# An antibody Fv against a CdiI immunity protein domain

The starting design was a 227-residue antibody Fv, modelled against helices and neighbouring loops of a CdiI immunity protein domain-containing protein from Enterobacterales. All structures and outcomes described here were computed, not measured.

Target sequence: MKRNVFILESLLKVFDANYVVDSDVSLLSGLDVNNKHDLKKACELLLKDEYFSFSDKERNDFISTIDYFLEDKGCEFEDLLGNLSLVFDDDILNNRGFIFNIRDIISSY

Starting design: VH: QVQLVQSGAEVKKPGASVKVSCKASGYTFTAYSINWVRQAPGQGLEWMGEIYIPVDLTYYDEKFQGRVTMTRDTSISTAYMELSRLRSDDTAVYYCARMVSGKEKALDYWGQGTTVTVSS VL: DIQMTQSPSFLSASVGDRVTITCRASQSIYGFLAWYQQKPEKAPKRLIYKASNLESGVPSRFSGSGSGTEFTLTISSLQPEDFATYYCQQFFTEHLTFGQGTKLEIK

Folding the sequences together gives this model.
């Protein structure tokens, strides 16, 4: 089965400057994207409700797509993350780590 | 100025529950976390858990999972920690503390502590 | 859970001494570590956030360093008010664990 990494744009749009409102950006103030504890808070604030607006199939597709591309040790998600203007105060230091943390957080829902 | 004021000392019997309150003032209560930390006599600090006030998100240390409940009432800027099925080794001072937002992450303001004594 | 191990557990020193307290994490916490000072029958007071950043109002004789799994708190010249118990705490994961503490006493 062919996977499309760019479906993850729909998952991550809640953090994209082109889609968030200023009040949502202010809620993320002080949350470091490189800290999993803070990222879980950010996801609870902005991602969790949107994630459950997707169908069961779509949610399963997000997880399986992340897992598929993480198996490729050379995949750094550069094109995916390059399409997004993430609103976190801090730059992502480890793209694979960020994607893995998102996967881990949403799988716990 | 930032203040966390806790409820008074409690004496409980084994098997009972205790609920400690932590009233916040001097800051926007709904923008921060409250952490609960205890300290048994002569012992070190033991993290119990955190409640992230903006949303219904709690983190509990594994040792207390199933016995601890952390809640808040935003209308009175108050956080609560309830510990059930008390045992004598739950005798401790219980602190609430605010988590600093941003790059300065740490527990910056602490309550005065609440002594809970569990004895037969 | 990430375990935080401090050493030494006890330290005797004199006013004017330089002391170093270490804290080891069981896995990398990058720089997500704070240091606290606690005096008898008082709540802890924060000293250092994010491993090396001194809290406003804390004397410059205090400093922190390290990243990953090894961290140090240094007091360059002990003063009488520095005799206390010192704790590290990690805040990288969901379980914000403390070290067991280091009691600094007058020699």

Binder residues carry H: for the heavy chain or L: for the light chain, and unprefixed residues belong to the target. Numbering is sequential along each chain and follows no antibody scheme.

In the starting pose, H:S33, H:E50 and H:Y52 surrounded K41, while H:V55 and H:L57 lay against L45 and E44. CDR-H3 reached G30, D38 and D90. The light chain covered D32, N34 and N35 and formed a salt bridge to K40. Both chains met H37.

## 1. H:E50I

In this binder, H:E50I was predicted to reduce binding sharply. The glutamate had formed a hydrogen bond to H37 and a salt bridge to K41. An isoleucine side chain can make neither, which may explain the loss, although the variant gave no reliable pose to inspect.

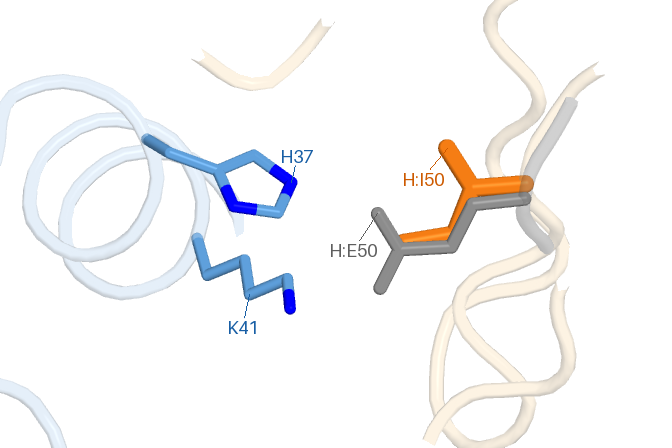
H:E50I overlaid on the earlier pose near H37 and K41, with the old side chain gray, the new one orange and target residues blue. In every panel, a dashed line is a polar contact in that particular model; the description keeps to bonds found in a majority of the models.

## 2. H:S33R

The modelled interface with H:S33R was far worse than that of the starting design. The small serine had hydrogen-bonded to K41. The variant could not be placed with confidence, but a long, positive arginine would plausibly crowd the site and repel that lysine.

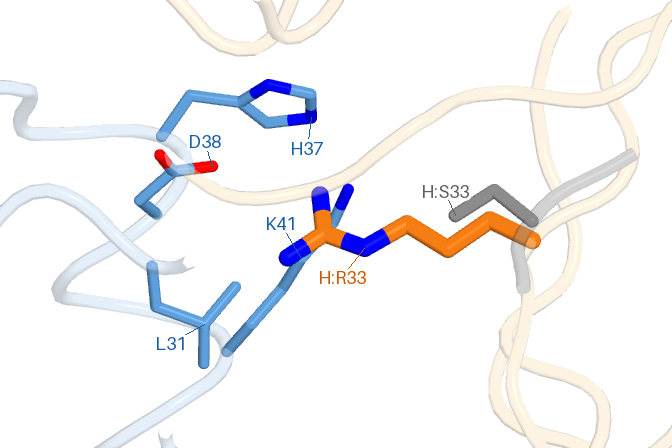
H:S33R overlaid on the earlier pose, with target L31, H37, D38 and K41.

## 3. L:F92Y

Predicted binding moved upward after L:F92Y, making this variant the best design so far. The phenylalanine in CDR-L3 had only grazed the target. Tyrosine rested against N35 and K36, made backbone-to-backbone hydrogen bonds with K36 and H37, and hydrogen-bonded to N101, probably through its added hydroxyl. Elsewhere, H:M99 gained contact with H37, while L:F32 lost contact with D32.

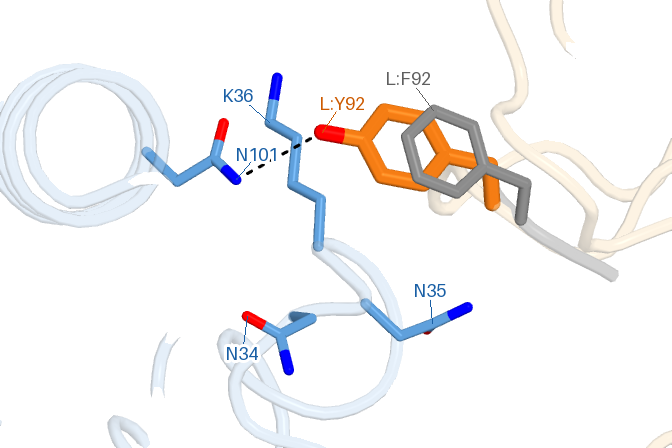
L:F92Y beside target N34, N35, K36 and N101.

## 4. H:S101D

As modelled, H:S101D was a large gain for binding, and it was carried forward. The serine in CDR-H3 had just brushed G30. Aspartate lay against L31, D38 and K41 and formed a salt bridge with K41, while the H:G102 backbone gained a hydrogen bond to D38. These gains apparently outweighed the cost of placing a negative charge near D38.

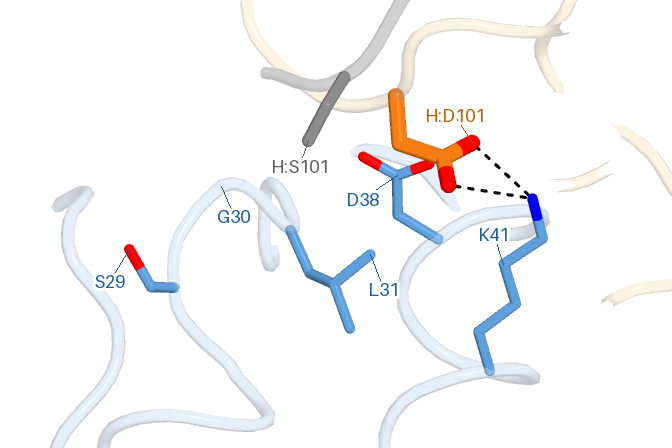
H:S101D among target S29, G30, L31, D38 and K41.

## 5. H:L57N

The computed effect of H:L57N was to weaken binding greatly. Leucine in CDR-H2 had contacted K41 and E44. Asparagine touched only E44, although both it and H:Y59 gained hydrogen bonds to that residue. The new bonds may not have repaid the loss of nonpolar surface and the cost of stripping water from an amide.

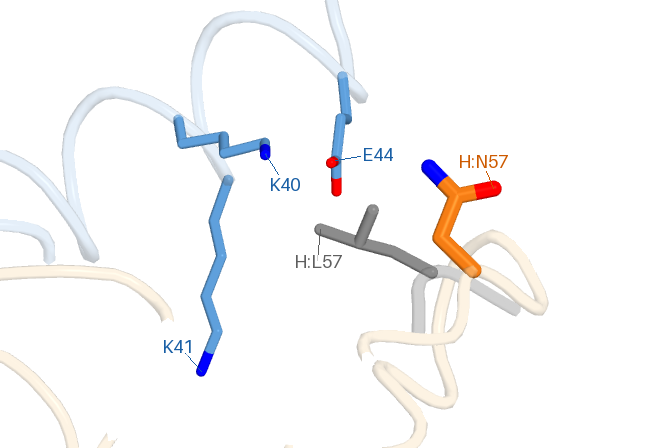
H:L57N with target K40, K41 and E44.

## 6. H:M99S

H:M99S was predicted to reduce this Fv's binding severely. Methionine in CDR-H3 had leaned on H37, and no dependable pose emerged with serine. The much shorter, polar side chain may have left a gap beside the histidine.

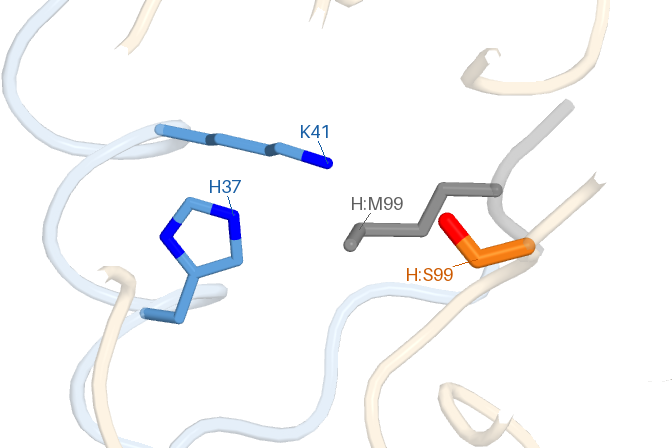
H:M99S near target H37 and K41.

## 7. H:K105S

With H:K105S, the predicted interface was worse than that of the best design so far. This CDR-H3 lysine had stretched along N35, H37 and D38 and formed a salt bridge with D38, whereas serine scarcely reached N35. Losing that reach and charge pairing seemingly cost more than was gained by removing a positive charge near K41.

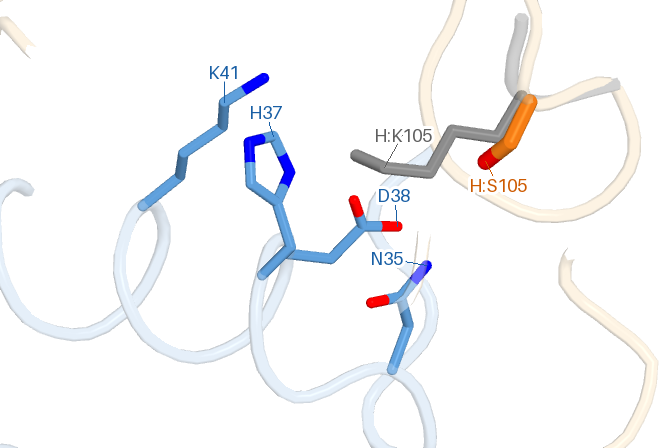
H:K105S with target N35, H37, D38 and K41.

## 8. H:L57V

Modelled binding moved neither up nor down appreciably after H:L57V, so leucine stayed. Valine kept the contact with E44 and gave up the one with K41. Asparagine had also lost K41 but fared far worse, which suggests that nonpolar character mattered more here than reaching the lysine.

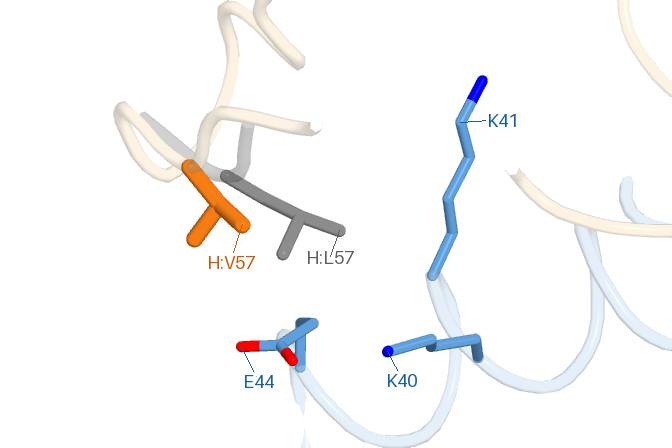
H:L57V beside target K40, K41 and E44.

## 9. L:Y92F

Going by the prediction, the reversion L:Y92F was a loss for binding. This time phenylalanine retained the packing against N35 and K36 and the backbone bond with H37, but the hydrogen bond to N101 disappeared. Since the two side chains differ only by a hydroxyl, that bond was the likely source of tyrosine's advantage.

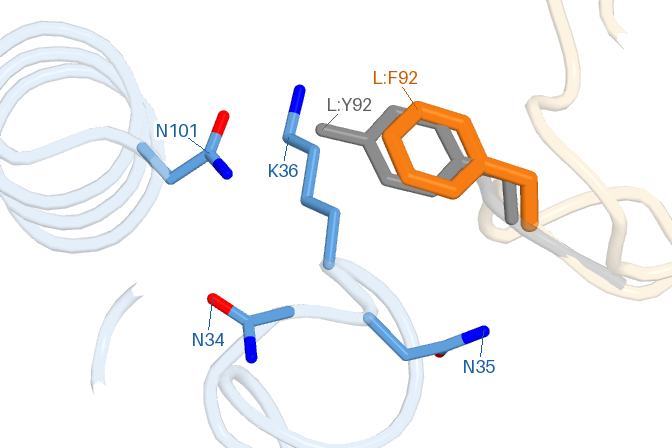
L:Y92F with target N34, N35, K36 and N101.

## 10. H:G102Q

H:G102Q weakened computed binding by a wide margin. The glycine backbone had hydrogen-bonded to G30 and D38. Glutamine lost both bonds and merely skimmed G30, while neighbouring H:D101 lost its packing against L31 and K41. This part of CDR-H3 probably needed glycine's small size or backbone freedom to sit close to the target.

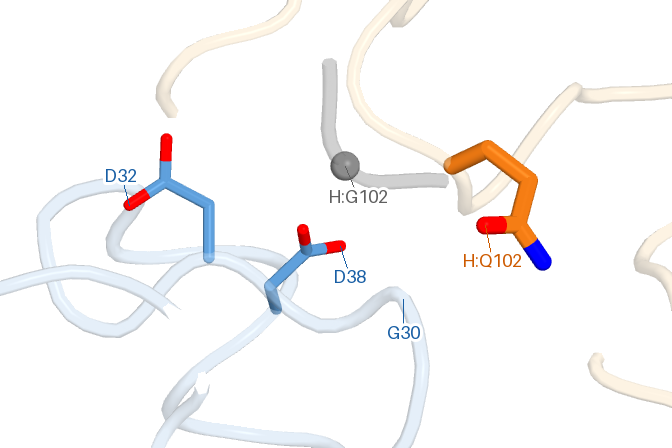
H:G102Q near target G30, D32 and D38.

## 11. H:V55E

In this binder, H:V55E reduced predicted binding steeply. Valine in CDR-H2 had sat against E44 and L45. No trustworthy pose was obtained for glutamate, but its charge would be expected to repel E44 and to suit the nonpolar L45 poorly.

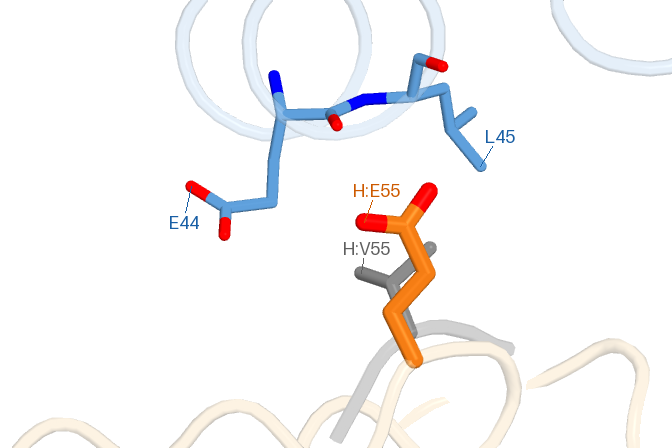
H:V55E overlaid on the earlier pose beside target E44 and L45.

## 12. L:F32W

The modelled interface with L:F32W was better than that of the best design so far, and the substitution was kept. Phenylalanine in CDR-L1 had covered N34 and N35, whereas tryptophan covered D32 and N35. H:K103 also gained a salt bridge to D32, L:Y92 regained a backbone bond with K36, and L:E94 met H37, though H:K105 lost its packing against D38. The larger ring may have helped both directly and by settling nearby loops.

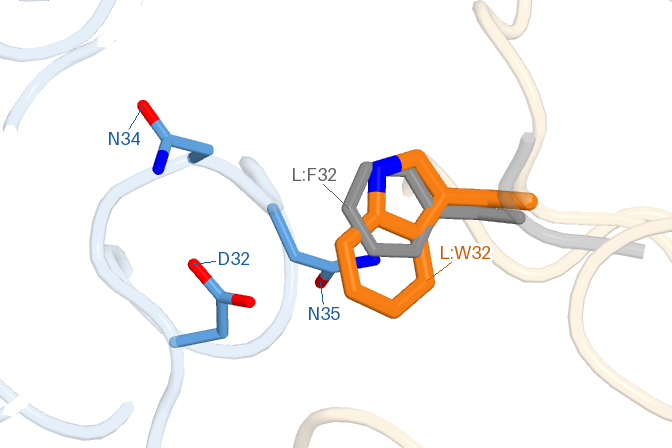
L:F32W with target D32, N34 and N35.

## 13. L:W32Y

Predicted binding moved downward after L:W32Y. Tyrosine touched D32, N34 and N35 and added a hydrogen bond to D32, so its own contacts did not explain the decline. The cause may have lain around H37, which gained a backbone bond from L:T93 but lost its contact with H:M99 and its hydrogen bond from H:K105. The bond between L:Y92 and K36 also went.

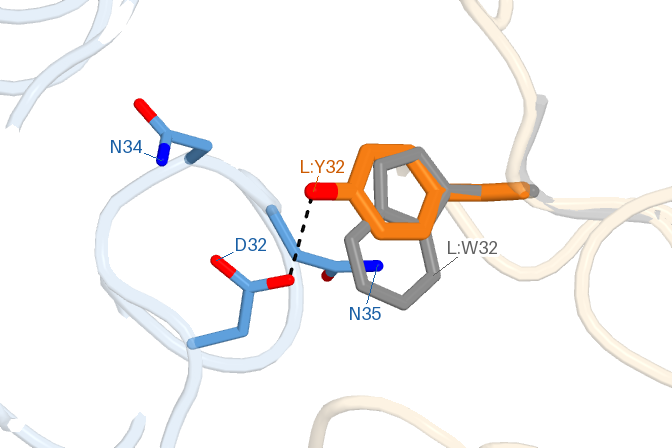
L:W32Y beside target D32, N34 and N35.

## 14. L:T93Y

As modelled, L:T93Y made little difference to binding and was not adopted. Threonine and tyrosine alike made only glancing contact with K36 and H37. The extra bulk in CDR-L3 apparently found nothing to engage, and contacts gained by the heavy chain came alongside losses in the light chain.

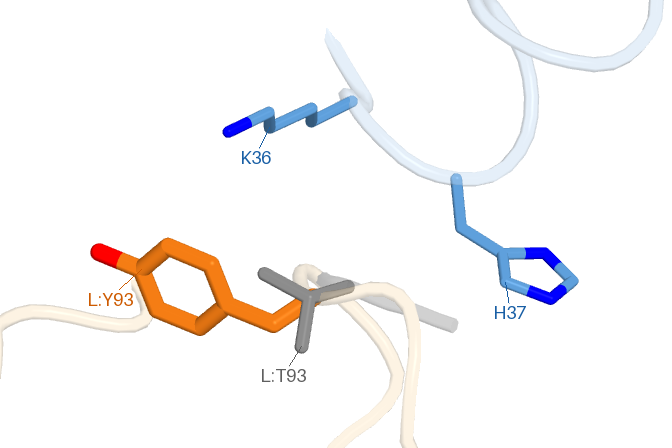
L:T93Y near target K36 and H37.

## 15. H:G102D

The predicted effect of H:G102D was to weaken binding greatly. Like glutamine, aspartate lost the backbone bonds to G30 and D38 and cost H:D101 its packing against L31 and K41. Because a neutral and a charged replacement behaved alike, the loss of glycine seemed a better explanation than charge repulsion alone.

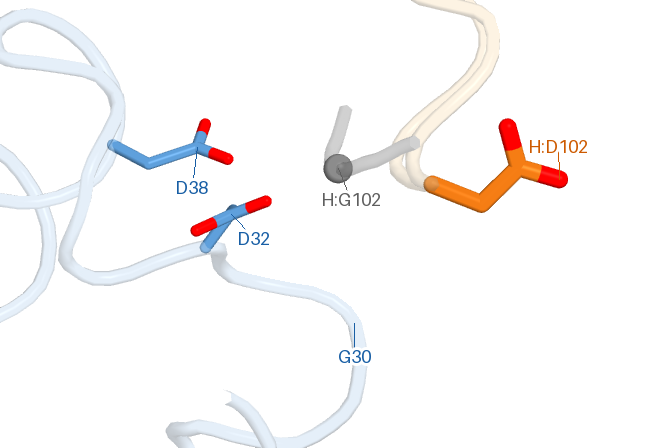
H:G102D with target G30, D32 and D38.

## 16. L:F91Q

In this Fv, L:F91Q did not noticeably alter computed binding, and phenylalanine was retained. Both residues hydrogen-bonded to N35 through the CDR-L3 backbone, which probably explains why such different side chains served about equally well.

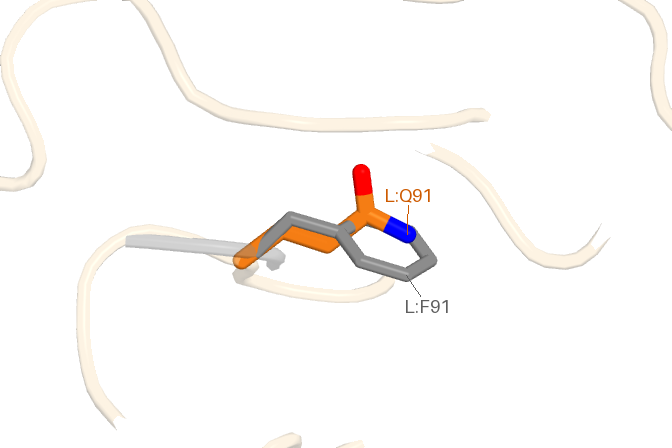
Close-up of L:F91Q, with no target residue near enough to be drawn.

## 17. H:Y52F

With H:Y52F, the predicted interface was about equal to that of the best design so far, so tyrosine remained. Either ring in CDR-H2 lay against K41, and phenylalanine also reached L45. Unlike the hydroxyl of L:Y92, this one had made no hydrogen bond to the target and appeared dispensable.

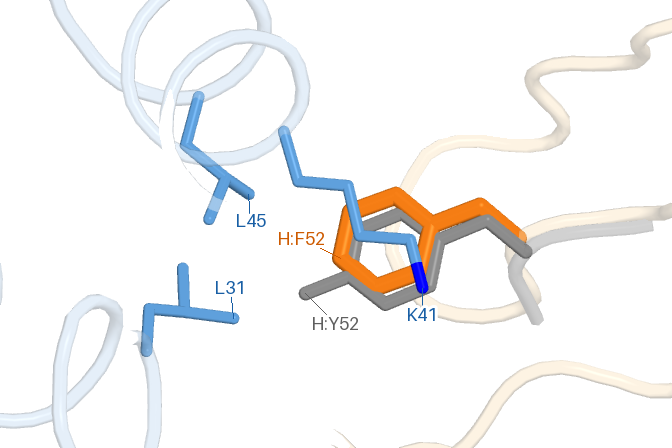
H:Y52F among target L31, K41 and L45.

## 18. L:Y92N

Modelled binding fell after L:Y92N. Asparagine preserved the backbone bond with H37 but lost the bonds to K36 and N101, along with the packing against N35 and K36. Polarity alone seemed insufficient, probably because the ring both supplied contact surface and held the hydroxyl within reach of N101.

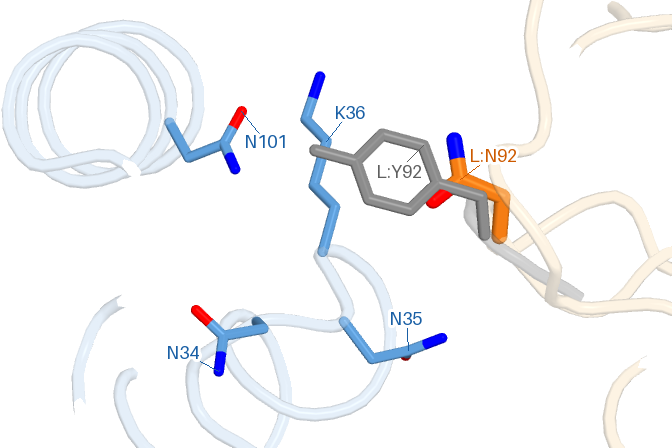
L:Y92N beside target N34, N35, K36 and N101.

## The final design

The best design overall came from variant 12 and combined L:F92Y, H:S101D and L:F32W. It was predicted to bind far better than the starting design, and its interface was modelled with confidence.

Final design: VH: QVQLVQSGAEVKKPGASVKVSCKASGYTFTAYSINWVRQAPGQGLEWMGEIYIPVDLTYYDEKFQGRVTMTRDTSISTAYMELSRLRSDDTAVYYCARMVDGKEKALDYWGQGTTVTVSS VL: DIQMTQSPSFLSASVGDRVTITCRASQSIYGWLAWYQQKPEKAPKRLIYKASNLESGVPSRFSGSGSGTEFTLTISSLQPEDFATYYCQQFYTEHLTFGQGTKLEIK

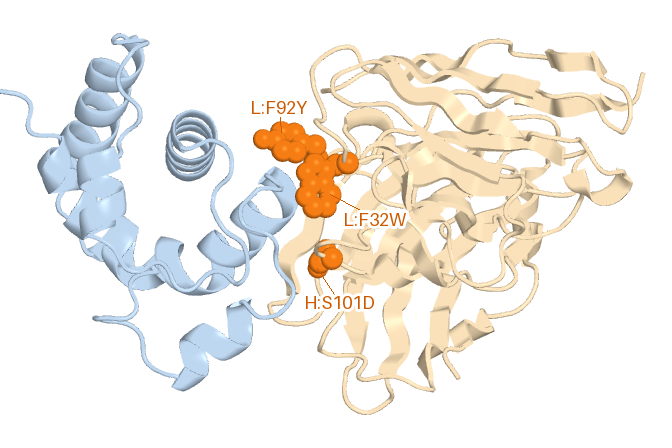
The whole final complex, with the target pale blue, the binder pale orange and the side chains that differ from the start as orange spheres.

## What this target wants from a binder

The predictions favored an interface built around K41 and H37. K41 was best served by acidic side chains at H:50 and H:101, a small hydrogen-bonding serine at H:33, and an aromatic ring at H:52, with or without a hydroxyl. Beside H37, the long side chains of H:M99 and H:K105 were preferred to serine, with the lysine also pairing with D38. Glycine was favored at H:102, where the backbone itself bonded to G30 and D38.

On the light chain, the predictions favored tryptophan at L:32 against D32 and N35, and tyrosine at L:92 to cover N35 and K36 while reaching N101. Near E44 and L45 they favored nonpolar heavy-chain residues, with valine at H:55 and leucine or valine at H:57. L:91 and L:93 each tolerated the one replacement tried.

The modelled results argued against removing the acid at H:50, placing a bulky positive residue at H:33, putting an acid at H:55 or an amide at H:57, and adding a side chain at H:102. An extra hydrogen bond was no guarantee of improvement, since H:L57N and L:W32Y each introduced one and still lowered predicted binding.